User: A glutamate on one strand of this CBS domain-containing protein meets an arginine from a 71-residue minibinder. What else holds the pair together?

Target: MADFVREVMTPGVVAVRPDASLVEAAQLMRSQDIGDVVVADGQQVVGVLTDRDITVRAVADGDDPAVVSAESVCTRDPVLLAPDDPVGAAVALMRTHAVRRLPVVEDGLPVGMVSLGDLAEAQDPDSALAQISRAEPADRDAR

Starting binder: MKKPRVHVRQITPGDVPLVIVAIESPYPSAAKVFRVEARTDEDIYRFLRRKGYEPESVTFIPAGEDFDPFN

In silico complex, binder last:
């Protein structure tokens, strides 16, 4: 049974500089098969940028993703976790802030990410969610 | 194509020494950042090999007071 965020988090996080273009961010999302990146300025997390943010906040406005920066589109000042935070704190913060993912930060650097899926796997890997995932078509990973 | 830069920062004294390992992407605006249990340099080399990097094929940037994996 997992007690701490470091035990359930997805280790290894892709971080971009604030001046990275949305094209660079999208290329990283594609090559790493991920839906979000952390925006960091040195040892400080500035924000989180998702593929949804790129579509809804930039593409929908007709912005040029080759010159628009990650920091201008990201969700700023995200709620953060520490590796030694209890798992229950992660759950509470996700509910309170209506978010499905929280960055884990140590010494100002993003070292992991906790998602609803990570928490579900840690609590009950044989849960209905795990069983439904095995029964569902392979293309079910929306949201 | 230049060798990837790997930044290493020691973070704990304690019983289990921990480092932050930041591996620069092929594009200069990004890094992939890990929290790694490492007592010696050989532990870091073993971690890098598991990620597909030979230690001889990267440039190590040891952590100092100006630790910035995005340089």

Expert: All structures and outcomes here are computed, with no experimental check. That pair is target E106 and binder R35. The binder's third strand runs along target V13 and A15, making backbone hydrogen bonds through A31 and V33. Binder F70, on a loop, rests against target A15, V16, R17 and A40.

User: Might the binder mutations R9N/F70Q weaken binding?

Expert: Yes, far poorer binding is expected, with no reliable pose. The pair removes F70's ring and R9's links to target Q43 and D107. Either loss could matter.

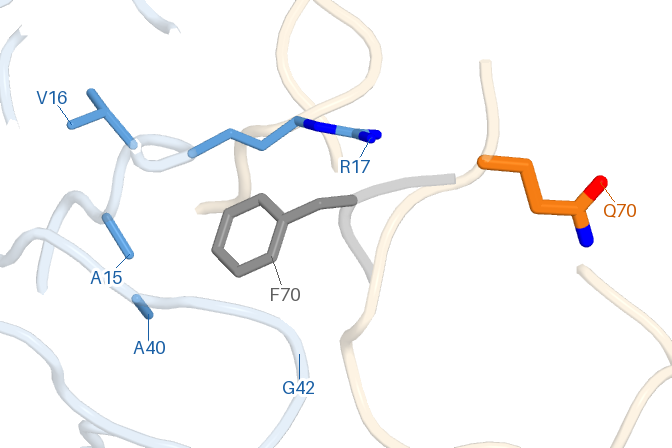
F70Q overlaid on the parent's pose near target A15, V16, R17 and A40, with the old side chain gray, the new orange and the target blue. Throughout, dashed lines are the polar contacts of just the one model drawn; the text goes by what most predictions agree on, which may be fewer bonds.

User: Does S29M/V33W make the binder less sticky?

Expert: Yes, it is predicted to be less sticky. Both keep their backbone bonds, while loop residue M29 adds packing against target R17 and D19, and W33 reaches target L109. Hydrogen bonds to target Q43 and Q32 disappear, so the added bulk may shift the fit.

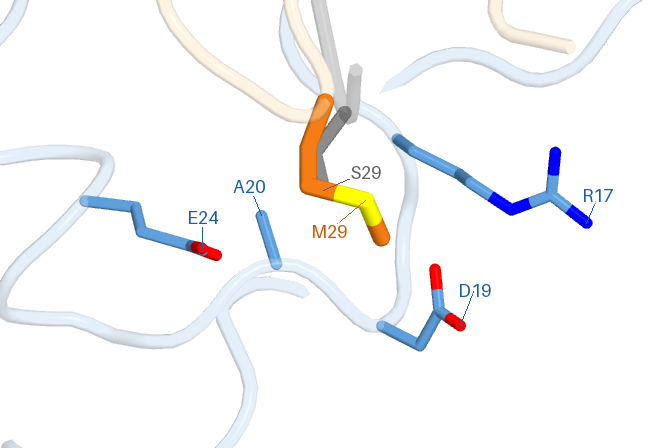
S29M beside target R17, D19, A20 and E24.

User: Is binding gained or reduced with P28Q/N71Y?

Expert: Neither; predicted binding is about unchanged. Both loop residues originally graze target R17. Q28 now lies against target L28 and Y71 skims target D41 and G42, while contacts with target A20 and Q43 fade.

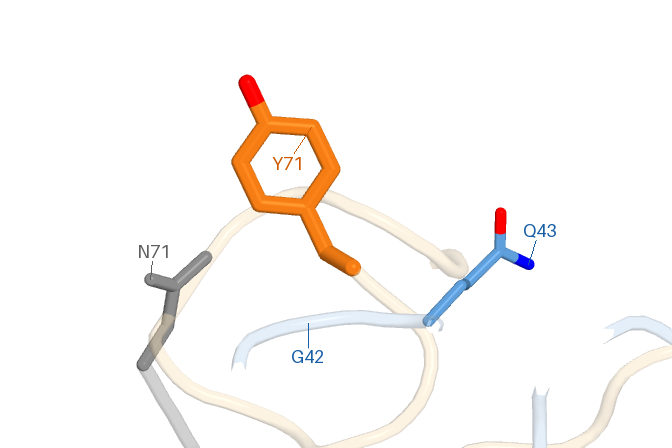
N71Y near target G42 and Q43, with the parent overlaid on the new pose.

User: Does A31G/R35H lose affinity?

Expert: Yes, the predicted loss is large, and no dependable pose emerges. Glycine may loosen the strand pairing with target A15, while the shorter, mostly neutral histidine is ill suited to bridging to target E106. Their effects cannot be separated.

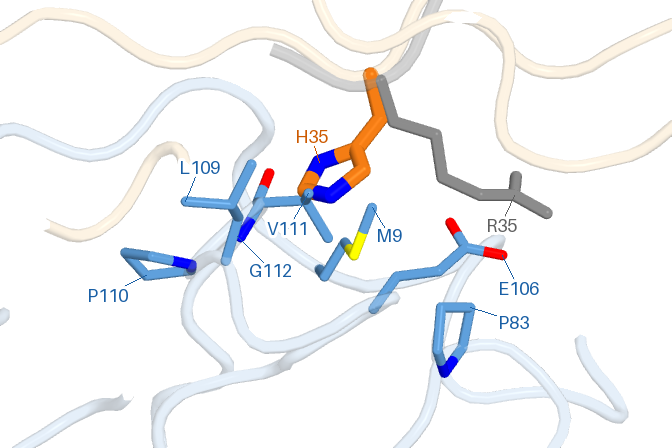
R35H overlaid on the parent's pose near target P83, E106 and V111.

User: Might V33T/R35Q bind more poorly?

Expert: No, binding should be similar. T33 keeps its backbone bond to target V13 and trades packing on target P110 for a hydrogen bond to its backbone. Q35 loses the salt bridge but still lies against target P83 and V111, and no longer puts a positive charge near target R6. The bridge seems dispensable in this pairing.

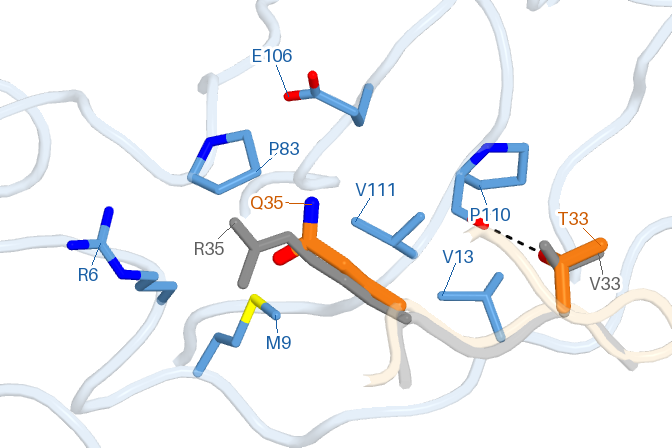
V33T/R35Q among target V13, P83, E106, P110 and V111.

User: Is the binder less sticky with A31F?

Expert: No, it is modelled as about equally sticky. The backbone bond to target A15 survives, and the ring finds no steady packing partner on the target.

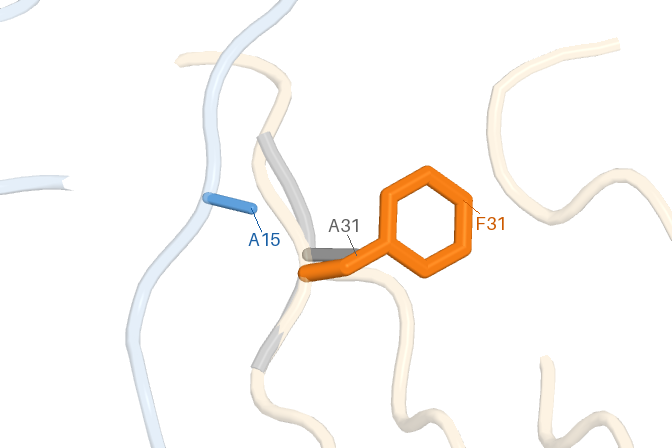
A31F beside target A15.

User: Is binding gained or reduced with E24D/R35W?

Expert: Predicted binding is reduced, and the pose is uncertain. Binder E24 has no steady target contact in the parent. Tryptophan may fit poorly where flexible R35 lies against target P83 and V111, though E24D could also contribute.

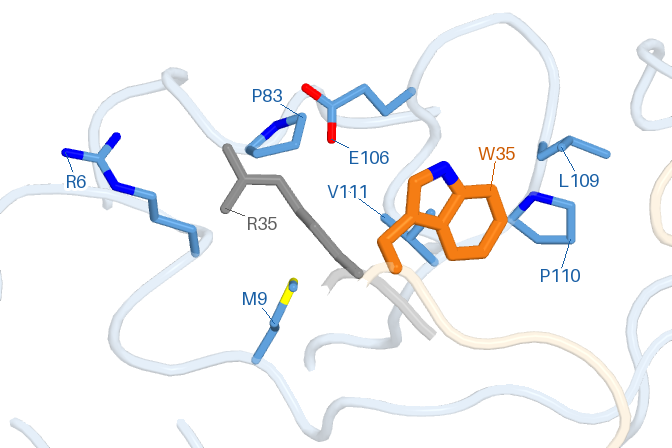
R35W overlaid on the parent's pose near target P83, E106 and V111.

User: Does F34P/R35D lose affinity?

Expert: Yes, a large loss is predicted, without a trustworthy pose. Proline replaces a ring lying on target G12 and may distort the strand. Aspartate would bring negative charge toward target E106. Either could be responsible.

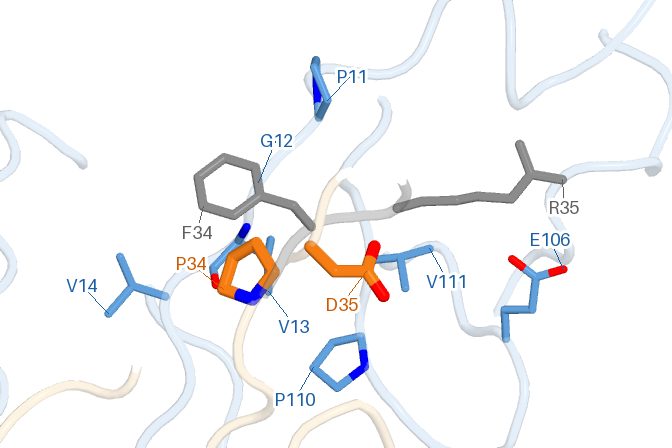
F34P/R35D overlaid on the parent's pose near target G12, E106 and V111.

User: Might D66G bind more poorly?

Expert: No, it should bind better, and it becomes the parent. Binder D66 has no steady contact, and G66 only brushes target Q43. Binder P69 now meets target G42, and R35 reaches target M9. Glycine's flexibility may let the loop settle closer.

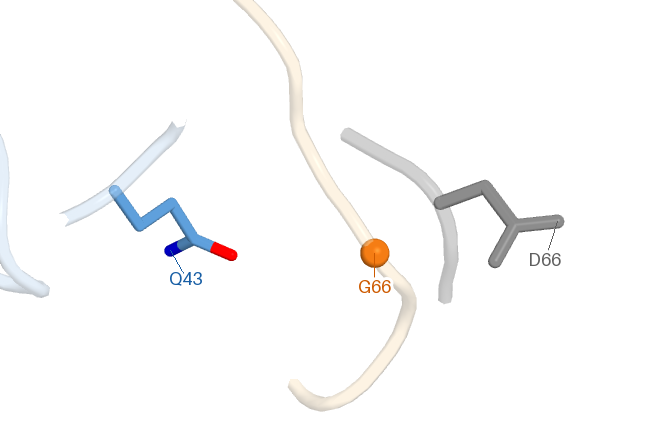
D66G beside target Q43.

User: Does Y27F/F60Y make it less sticky?

Expert: No, it is predicted to be far stickier, and both mutations join D66G in the parent. Without its hydroxyl, the loop ring at 27 keeps target Q27 and L28 and adds S31, perhaps sitting more snugly on that helix. Position 60, on the fourth strand, has no steady contact before or after. Binder V19 also replaces I20 against target L109 and V111. Neither mutation can take sole credit.

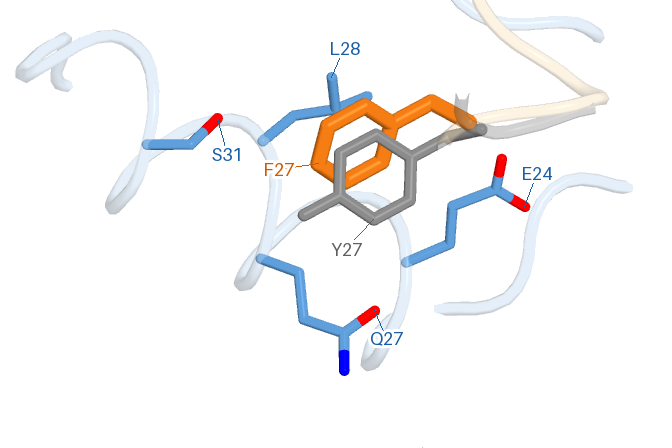
Y27F beside target Q27, L28 and S31.

User: Is binding gained or reduced with P17I/A31F?

Expert: Greatly reduced, in the prediction. Loop position 17 loses its slight touch on target E106, and F31 now presses on target A15 and L109. Binder L18 takes over from V19 against target L109 and V111, suggesting that the second strand shifts.

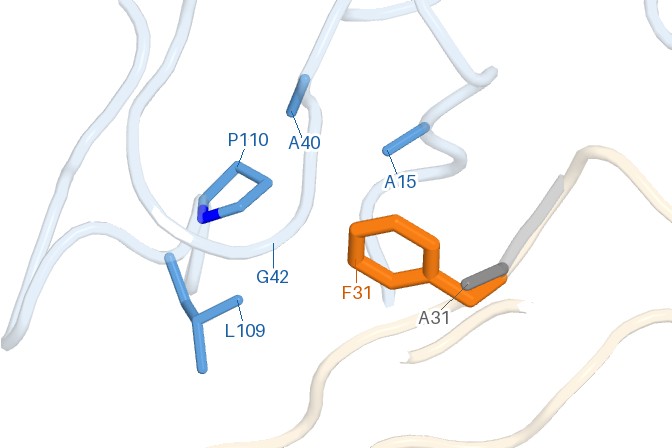
A31F near target A15, A40, L109 and P110.

User: Does F70H lose affinity?

Expert: Yes, predicted affinity falls sharply. Histidine keeps target A15, V16 and R17 and even hydrogen bonds to the A15 backbone, but loses target A40. Binder V19's packing goes too. This largely nonpolar patch appears to prefer a hydrophobic ring.

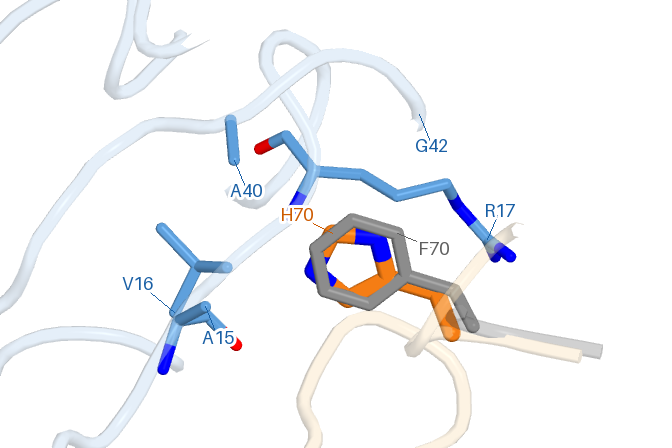
F70H beside target A15, V16, R17 and A40.

User: Might P17I/F70H bind more poorly?

Expert: Yes, much poorer binding is expected. Neither new residue holds a steady contact, so F70's patch is vacated. Binder R9 gains hydrogen bonds to the backbone of target G42 and D107, apparently too little to compensate.

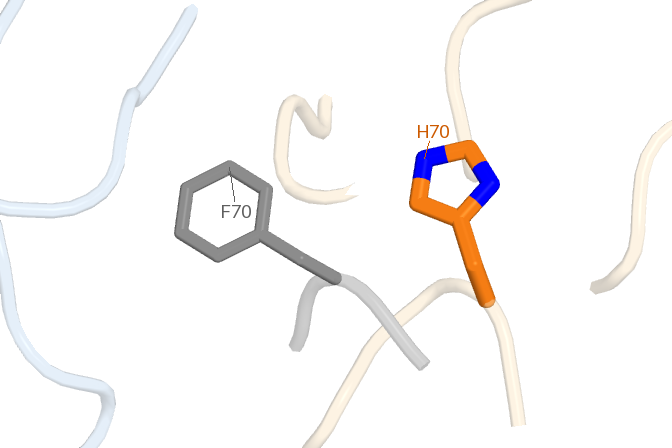
F70H with the parent overlaid on the new pose, and no target residue near enough to draw.

User: Is the binder less sticky with V33I?

Expert: Yes, less sticky in the model. In this parent, V33 bonds to the backbone of target G12 and V13 and nestles against target P110 and V111. Isoleucine retains only V13 and P110, so even slightly more bulk may pry the strands apart.

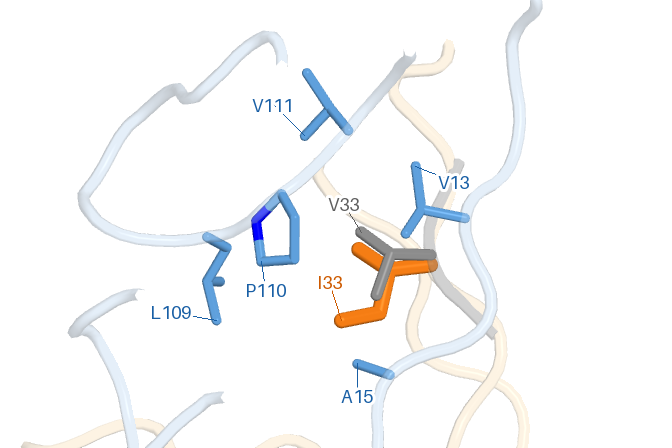
V33I beside target V13, P110 and V111.

User: Is binding gained or reduced with A31F/F70H?

Expert: Predicted binding is greatly reduced. F31 reaches target A15 and A40, but H70 leaves that patch. The added ring does not make up for F70H, which is costly even alone.

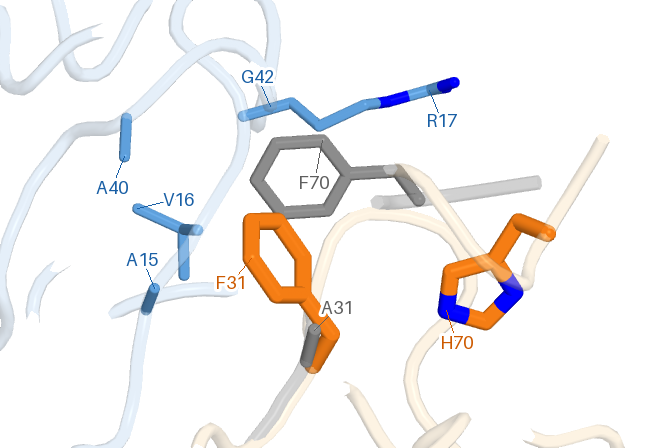
A31F/F70H near target A15, V16, R17 and A40.

User: Does A31F/R35W lose affinity?

Expert: Yes, a large drop is predicted. F31 leans on target A15 and P110. W35 keeps most of arginine's packing but forms no salt bridge, and contacts with target D107, A20 and Q43 vanish. Suspicion falls on R35W, though A31F's neutral result comes from an earlier parent.

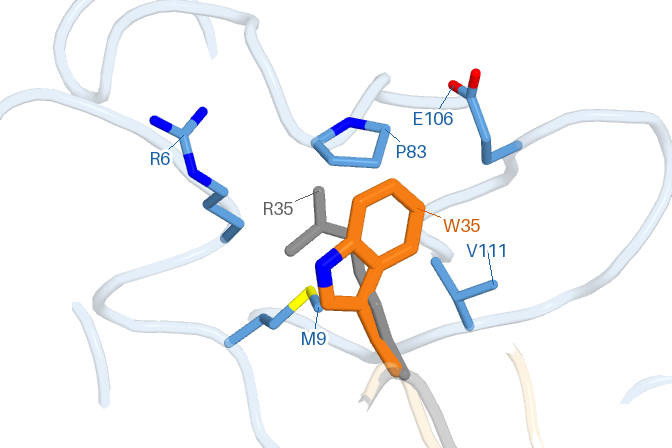
R35W among target R6, M9, P83, E106 and V111.

User: Which design comes out best, and what does this target want?

Expert: Y27F/F60Y/D66G, predicted to bind far better than the start, with a confidently modelled interface.

Final binder: MKKPRVHVRQITPGDVPLVIVAIESPFPSAAKVFRVEARTDEDIYRFLRRKGYEPESVTYIPAGEGFDPFN

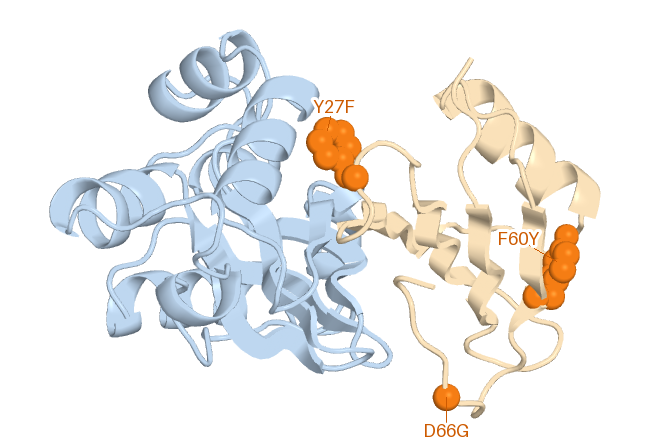
The final complex, with the target pale blue, the binder pale orange and mutated side chains as orange spheres.

The predictions favor an intact binder strand pairing with target G12, V13 and A15, with a compact residue such as valine at binder position 33. They favor phenylalanine at 70 against target A15, V16, R17 and A40, and hydrophobic cover for target L109 and V111. Binder position 35 suits a long, flexible polar side chain: arginine, or glutamine alongside V33T. Glycine helps at 66, as does F27 against the target helix when paired with Y60.

They disfavor histidine at 70 and larger residues at 33. Glycine or proline in the pairing strand, and rings or negative charge at 35, also look risky, though that evidence comes only from paired mutations.